A strand edge and a helix face ask different things of a binding partner: the first needs backbone hydrogen bonds, the second side chains that fit a mixture of oily and polar neighbors. A site on the Roadblock/LAMTOR2 domain-containing protein from Harpellales presented both to a 94-residue minibinder.

Target: MNNKNVTFSEFLGTSMDLIEGLMLIVITLHGKDILFRNVNQGLDEQKLEQELINQTIKTFDNMEKLGLSTDSVISAMYGGMQIVQFKSGNYYGTMVADSFSNSGQLLELSKSISKALKDLEIDE

Starting binder: MKEFRVKASGPVSVEYGMKIEDGVIRQFIEVKVGKNPARFYAYSPIKEPNVDLKKVIQVFADNVLFLAKKIFPEQKEEIAKKLKEAVEKLQKKV

In silico complex, binder last:
Amino acid sequence: MNNKNVTFSEFLGTSMDLIEGLMLIVITLHGKDILFRNVNQGLDEQKLEQELINQTIKTFDNMEKLGLSTDSVISAMYGGMQIVQFKSGNYYGTMVADSFSNSGQLLELSKSISKALKDLEIDE
Amino acid sequence: MKEFRVKASGPVSVEYGMKIEDGVIRQFIEVKVGKNPARFYAYSPIKEPNVDLKKVIQVFADNVLFLAKKIFPEQKEEIAKKLKEAVEKLQKKV
């Protein structure tokens, strides 16, 4: 009964359109399989993307080993970028946005993505 | 509630704060190169008892160092030095 009206890909694509300045959303499963990737034309750095994905996984895996839950990291301005990193269950997220993007919207999107992942049970 | 804050001053400066309140660890790092700041935040609900705060500090700092090197590539060595200094100061307080 899930997902007939909106696929996860359509949800992320819509979210990219709604948040001004959002350049990249990457969601990975267990830290190795890219589940979803959406990249704005103006940001095409596949090597940087892979390094961000790997660092996100490492950070949250280490935090969980220490007894912490998921968290978000927002980098503030230099060169015009913000970065949000998050984890939900076995899914890891990385978002890159322009410094002018609304940080609160980015954080709320990370929460909405996490909820959508749980509701969709994408691990069929 | 517990709150800790340290600063490693210089042409590259690092400020590192940690606040523990209501079962959540909040961390803040500012890396500032001249007048250009990069600010990093973490929100980490505590799931297990007896969390090793010194290790938590190091894990967040490692993520910040990776990001800050991308933001300020020309100052990456001085950032690493100042961040290490701030980490060591904060770890002694917790």

All structures and effects described here came from computational prediction, and none was confirmed by experiment. Each trial made replacements in the best design so far, and they were carried forward only if they improved on it.

## Trial 1

Binder Glu3 went to Arg, Tyr43 to Arg and Val51 to Ile. Glu3 had no steady contact, Tyr43 grazed target Ser72, and Val51 rested on target Leu68. Against the target, the predicted result was an essentially unchanged binder. Arg43 formed a backbone hydrogen bond with target Val73 and Ile51 added target Gly67, without evident benefit. Arg3 made no steady contact.

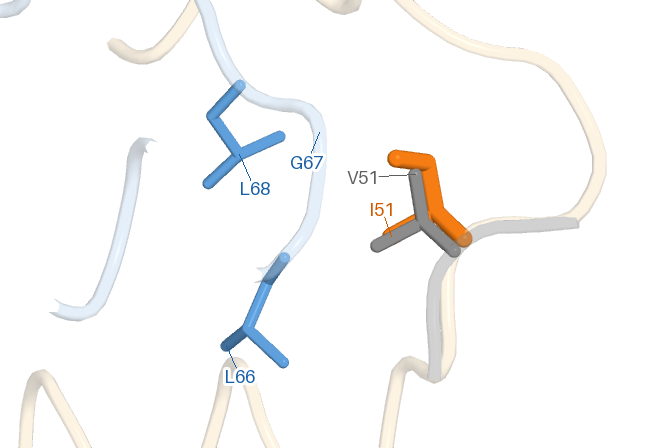
Val51 to Ile beside target Leu66, Gly67 and Leu68, with the old side chain gray, the new one orange and target residues blue. The close-ups each come from a single predicted structure, whose polar contacts are dashed; the text goes by what most predictions agree on, which may be fewer bonds.

## Trial 2

Ala42 went to Leu, Phe66 to Asn and Lys70 to Leu. Ala42 had no steady partner, Phe66 covered target Glu51, Leu52 and Gln55, and Lys70 touched target Leu48 and formed a salt bridge with Glu51. Together the replacements did not appreciably alter modelled binding. Leu42 reached target Met63 and Ile74, Asn66 hydrogen-bonded to Gln55, and Leu70 lay against Glu51. These gains may have offset the lost ring and salt bridge.

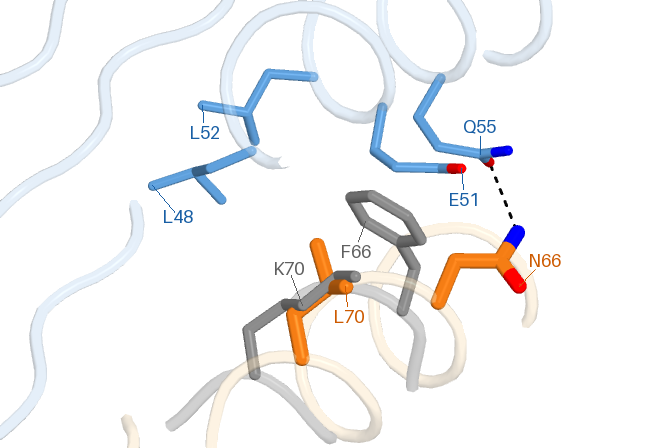
Phe66 to Asn and Lys70 to Leu near target Leu48, Glu51, Leu52 and Gln55.

## Trial 3

Glu21 went to Lys, Lys35 to Asn and Lys55 to Glu. Only Lys55 had a steady partner, target Leu66. This seemed to leave predicted affinity where it was. Glu55 still touched Leu66, suggesting that the contact relied on the side chain's methylene groups rather than the sign of its charge.

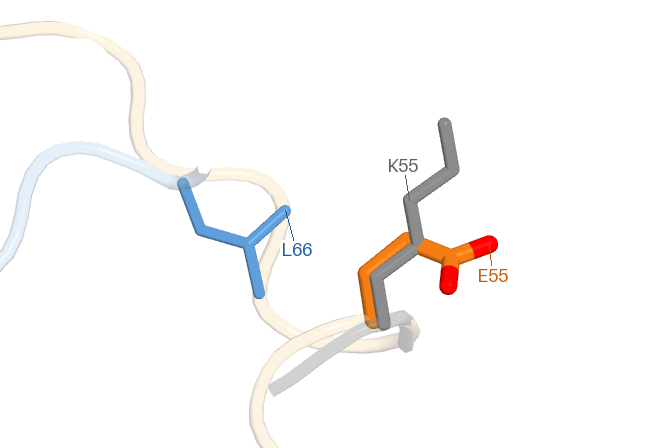
Lys55 to Glu beside target Leu66.

## Trial 4

Tyr41 went to Gln, Pro45 to Asp and Lys55 to Ile. Tyr41 grazed target Val73 and Ile74, Pro45 packed against target Ser69 and shared a backbone hydrogen bond with it, and Lys55 touched target Leu66. The computed outcome was strongly negative for binding. Gln41 gained a backbone bond to target Ser75 and Ile55 kept Leu66, but Asp45 sat near target Asp71. Repulsion between carboxylates was a plausible cause, though it was not tested alone.

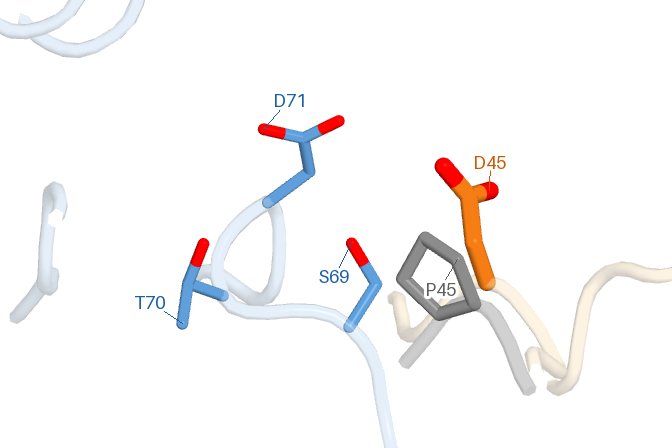
Pro45 to Asp near target Ser69, Thr70 and Asp71.

## Trial 5

Tyr41 went to Ile, Phe60 to Leu and Asn63 to Gly. Tyr41 skimmed target Val73 and Ile74, Phe60 skimmed target Met63, and Asn63 hydrogen-bonded to target Thr59 and Gln85. The change seemed to do little in the model. Gly63 gave up those bonds, perhaps compensated by Leu60 settling on Met63 and Ile41 pairing with the backbone of target Ser75.

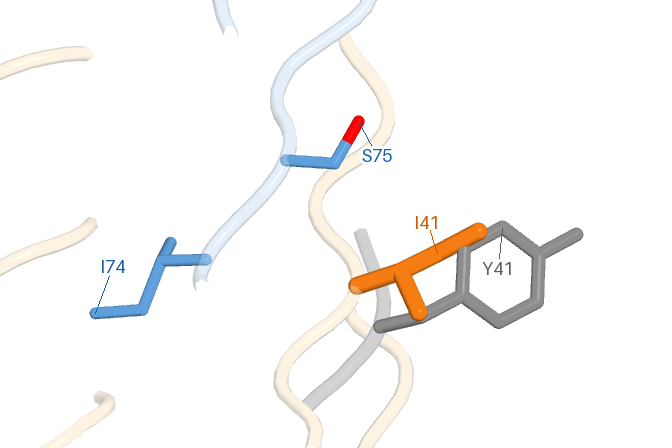
Tyr41 to Ile beside target Ile74 and Ser75.

## Trial 6

Ser44 went to Val, Pro45 to Gln and Val56 to Leu. Ser44 touched target Leu68, Pro45 held target Ser69, and Val56 lay on target Leu66 and Leu68. These replacements made for a worse predicted binder. Yet the old contacts survived, Val44 and Leu56 both reached target Met63, and Val44 added target Ser72. The contacts did not explain the decline, although losing proline's rigidity may have contributed.

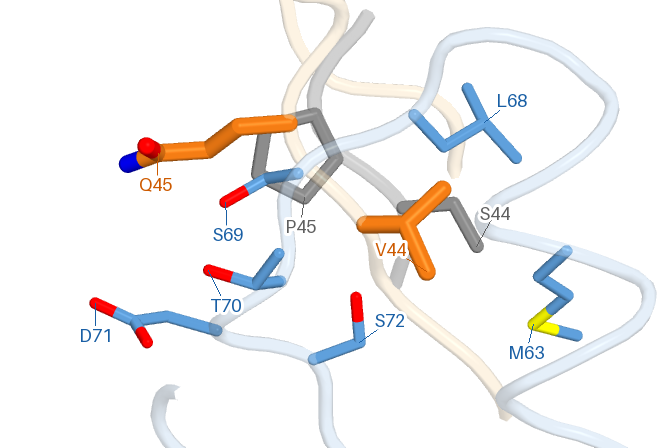
Pro45 to Gln and Ser44 to Val near target Met63, Leu68 and Ser69 through Ser72.

## Trial 7

Asn36 went to Glu, Asn63 to Thr and Leu67 to Ile. Asn36 had no steady contact, Asn63 bonded to target Thr59 and Gln85, and Leu67 brushed target Leu52, Ile83 and Gln85. In this binder, computed binding hardly moved. Thr63 lost the Gln85 bond but kept the one to Thr59 and leaned on target Gln55, apparently an adequate exchange. Ile67 only grazed Gln55.

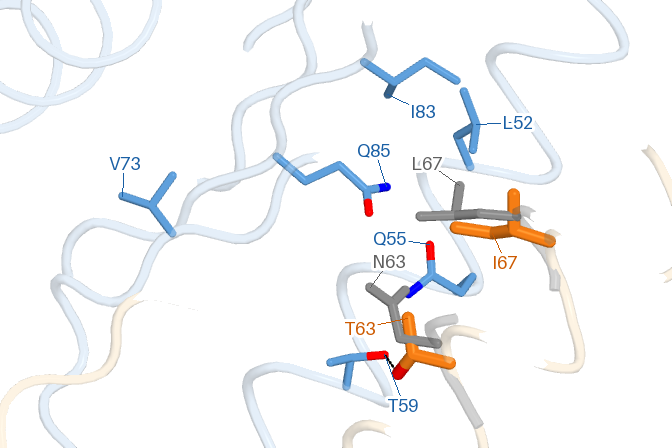
Asn63 to Thr and Leu67 to Ile near target Leu52, Gln55, Thr59, Ile83 and Gln85.

## Trial 8

Tyr43 went to Arg, Ser44 to Leu and Pro49 to Ala. Tyr43 grazed target Ser72, Ser44 touched target Leu68, and Pro49 had no steady partner. Predicted affinity came out higher, and all three replacements were carried forward. Arg43 paired with the backbone of target Val73, Leu44 spanned target Met63 and Leu68, and binder Val56 also reached Met63. Since Arg43 had brought no gain in trial 1, fuller hydrophobic packing was a likely contributor, though no replacement was isolated.

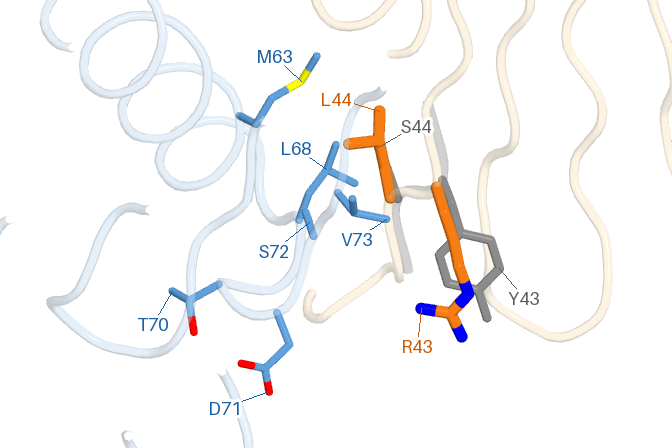
Ser44 to Leu and Tyr43 to Arg near target Met63, Leu68, Ser72 and Val73.

## Trial 9

Ile71, which rested on target Tyr78, went to Leu. Compared with the best design so far, the computed outcome was flat. Leu71 kept Tyr78 and added target Met81, while binder Ala38 and Phe72 also met Tyr78. Either aliphatic shape apparently suited this patch.

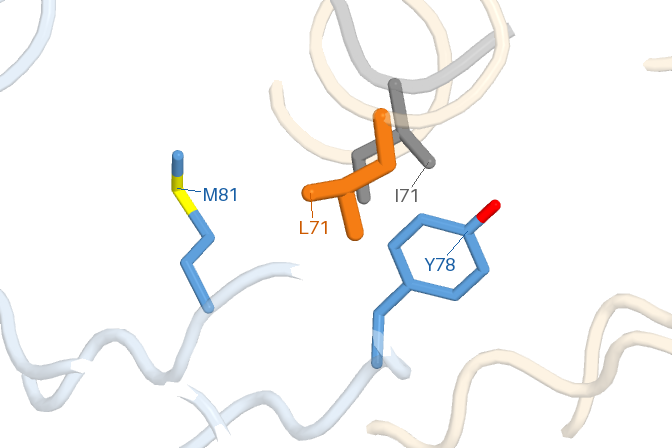
Ile71 to Leu beside target Tyr78 and Met81.

## Trial 10

Arg39 went to Lys, Ala42 to Leu and Val56 to Tyr. Arg39 paired with the backbone of target Met77, Ala42 brushed target Val73 and Ile74, and Val56 nestled among target Met63, Leu66 and Leu68. The change seemed to hurt predicted binding badly. Tyr56 bonded to the backbone of target Ser69 but left Leu66, while binder Leu44 lost Met63 and binder Lys47 lost its backbone bond to target Gly67. Lys39 kept its pairing and Leu42 had been tolerated in trial 2, so crowding by the tyrosine was the likeliest explanation.

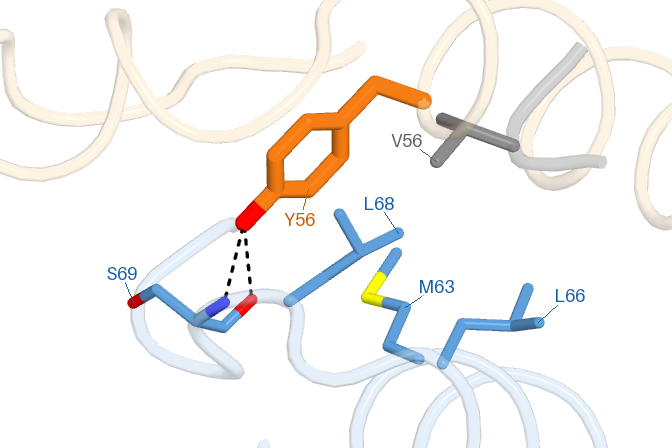
Val56 to Tyr among target Met63, Leu66, Leu68 and Ser69.

## Trial 11

Arg43 went back to Tyr, Leu44 back to Ser, and Asn63 to Thr. Arg43 paired with target Val73, Leu44 covered target Met63 and Leu68, and Asn63 bonded to target Thr59 and Gln85. Against the target, this made for a worse modelled binder. Tyr43 kept the backbone pairing, but binder Ser44 and Val56 no longer reached Met63, and Thr63 lost Gln85. As Thr63 had been tolerated in trial 7, the reversions were the likelier cause.

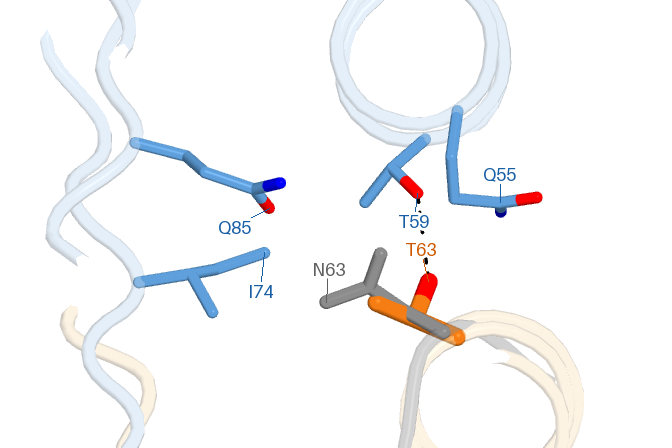
Asn63 to Thr near target Gln55, Thr59, Ile74 and Gln85.

## Trial 12

Gln27 went to Tyr, Tyr41 to Phe and Arg43 to Lys. Gln27 grazed target Met63, while Tyr41 and Arg43 made backbone hydrogen bonds with target Ser75 and Val73. The replacements reduced predicted binding. Both bonds disappeared, and Tyr27 found no steady partner. Side chains do not form these bonds, so the replacements probably acted indirectly, by shifting the strand.

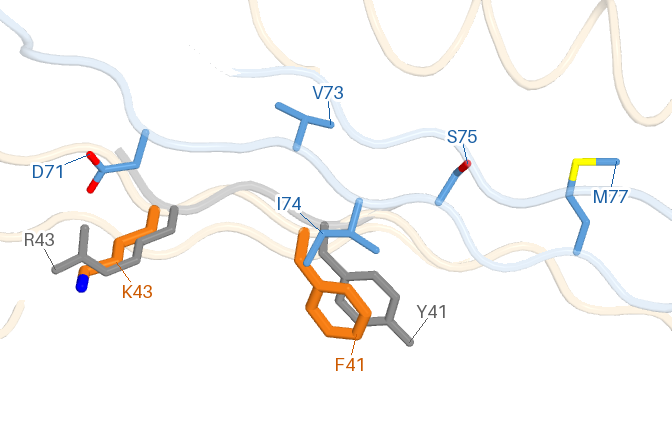
Tyr41 to Phe and Arg43 to Lys along target Val73, Ile74 and Ser75.

## Trial 13

Leu44 went to Ala, Val59 to Pro and Asp62 to Pro. Leu44 covered target Met63 and Leu68, Val59 lay on target Thr59, Asn62 and Met63, and Asp62 brushed target Gln55. Expected affinity was left far lower. Ala44 kept only Leu68, Pro59 traded Thr59 for target Leu66, and Pro62 still only brushed Gln55. Proline cannot donate a backbone hydrogen bond, so placing two within the binder's helix probably distorted it.

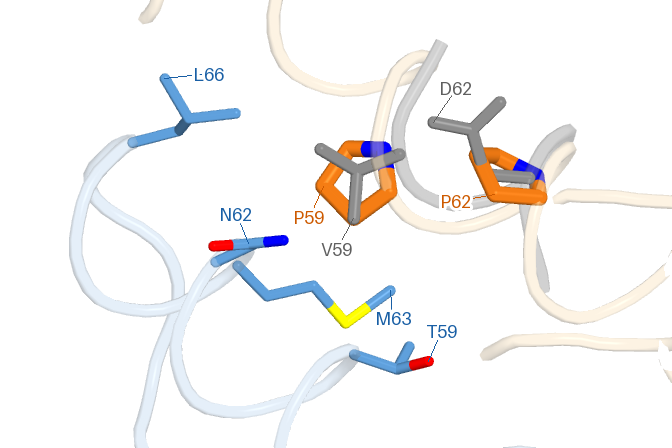
Val59 to Pro and Asp62 to Pro opposite target Thr59, Asn62, Met63 and Leu66.

## Trial 14

Lys55, which touched target Leu66, went to Phe. The computed outcome was negative for binding. Phe55 touched the same leucine and gained nothing, so contacts offered no explanation. Given that Glu had been tolerated here and Ile had appeared in a much poorer design, the position may have preferred a flexible, water-compatible side chain.

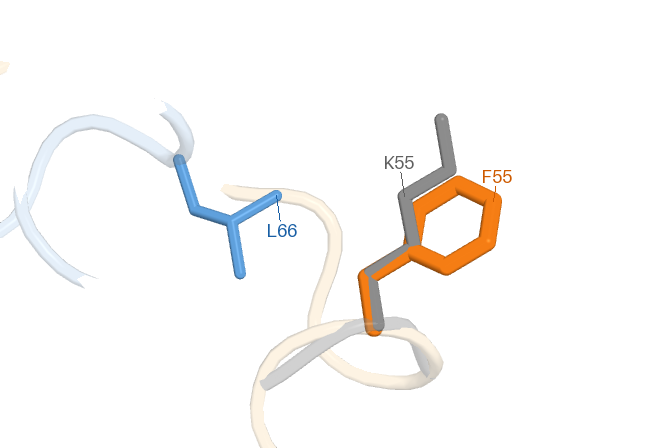
Lys55 to Phe beside target Leu66.

## Trial 15

Arg43 went to Asn, Pro45 to Trp and Lys47 to Val. They made backbone bonds with target Val73, Ser69 and Gly67, respectively, and Pro45 also packed against Ser69 and Ser72. In the model, the change seemed to hurt. The bonds persisted and Val47 lay along target Gly67, Leu68 and Ser69, but Trp45 lost proline's packing. The indole may have fitted poorly where the compact ring had sat.

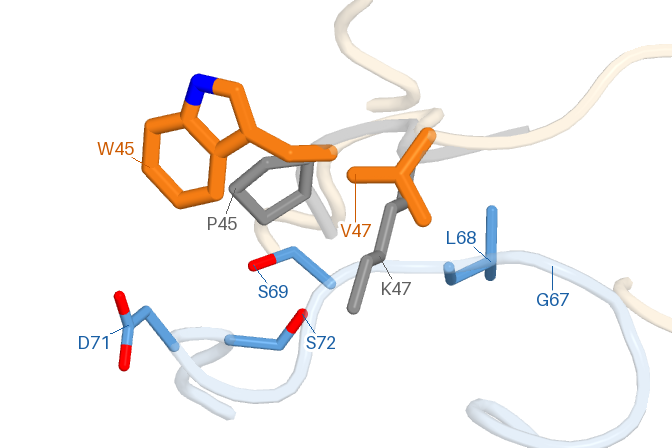
Pro45 to Trp and Lys47 to Val near target Gly67, Leu68, Ser69, Asp71 and Ser72.

## Trial 16

Asn63, which hydrogen-bonded to target Thr59 and Gln85, went to His. This made for a better predicted binder, and the replacement was carried forward. His63 kept both bonds, added hydrogen bonding to target Gln55, and packed against Gln55, Thr59 and target Ile74. The imidazole probably suited this mixed surface by combining polar nitrogens with a flat face that Asn, Thr and Gly could not match.

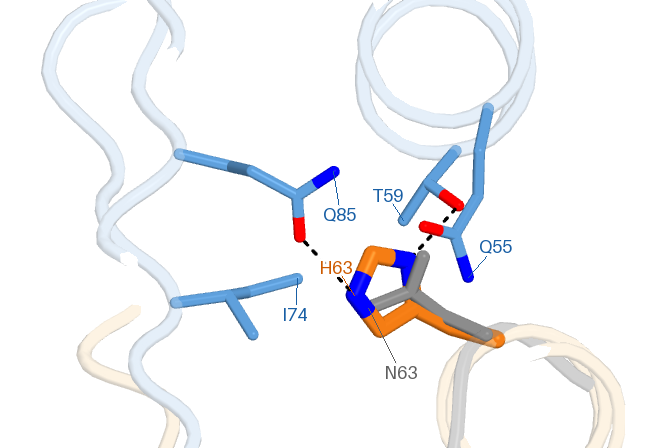
Asn63 to His among target Gln55, Thr59, Ile74 and Gln85.

## Trial 17

Glu3 went to Arg, Phe4 to Leu and Gln27 to Met. The first two had no steady contact, and Gln27 grazed target Met63. The replacements boosted modelled binding, and all were carried forward. The binder's N-terminus now lay on the target: Arg3 formed a salt bridge with target Asp44, while Leu4 packed against target Leu48, Met81 and Ile83 and made a backbone hydrogen bond to target Tyr78. Met27 had no steady contact. Arg3 had not engaged in trial 1, so it may have needed the leucine as an anchor.

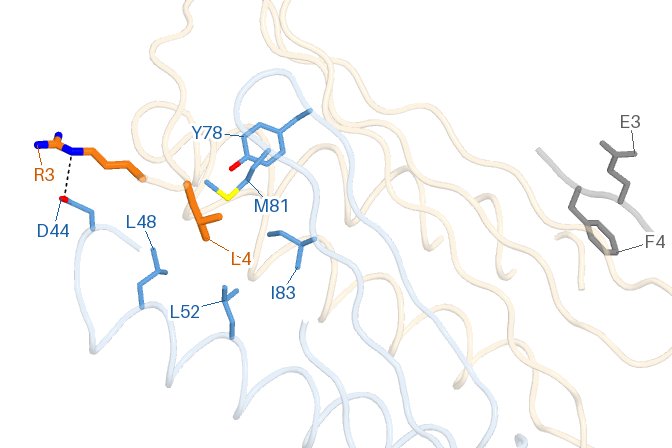
Phe4 to Leu and Glu3 to Arg near target Asp44, Leu48, Tyr78, Met81 and Ile83, with the old binder laid onto the new pose.

## Trial 18

Leu44, which covered target Met63 and Leu68, went to Ala. Predicted affinity stayed about where it was, so leucine was retained. Ala44 kept only Leu68, and binder Val56 lost Met63. This packing was evidently dispensable by now, perhaps because His63 and the N-terminus supplied other support.

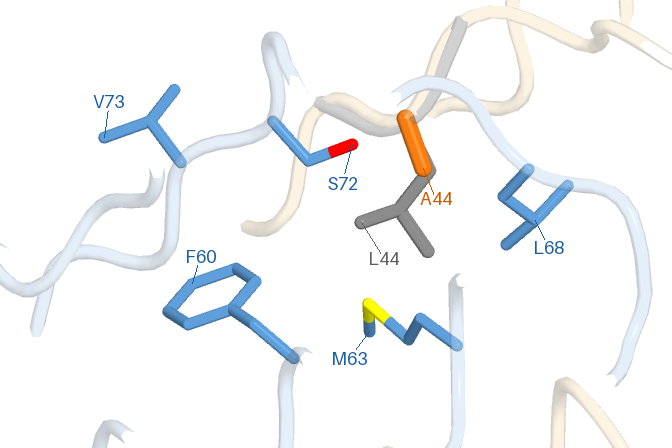
Leu44 to Ala near target Phe60, Met63, Leu68, Ser72 and Val73.

## What the site favored

The best design overall came from trial 17 and carried Arg3, Leu4, Met27, Arg43, Leu44, Ala49 and His63. It was predicted to bind far better than the starting design, with a confidently modelled interface.

Final binder: MKRLRVKASGPVSVEYGMKIEDGVIRMFIEVKVGKNPARFYARLPIKEANVDLKKVIQVFADHVLFLAKKIFPEQKEEIAKKLKEAVEKLQKKV

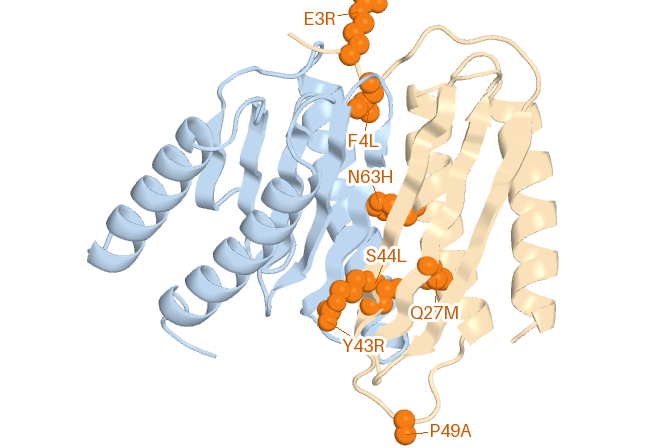
The final complex, with the target pale blue, the binder pale orange and side chains that differ from the start as orange spheres.

The predictions favored a binder whose positions 39, 41, 43, 45 and 47 paired backbones with the target from Met77 back to Gly67. Compact Pro45 and Val56 accompanied every improvement, and Val56 and Val59 covered the region around target Met63. Leu44 joined them, although Ala sufficed in the final setting.

Histidine at binder position 63, bridging target Thr59 and Gln85 while resting on Ile74, was the only gain traced to a single replacement. Nearby, Ile or Leu at 71 suited target Tyr78. At the N-terminus, the models favored a positive side chain at 3 facing target Asp44, together with an aliphatic one at 4 against target Leu48, Met81 and Ile83.

The predictions disfavored Phe at binder position 55. Less certainly, since these came in combinations, they argued against an acid at 45 beside target Asp71, bulky rings at 45 or 56, prolines within the helix, and replacements that loosened the strand pairing.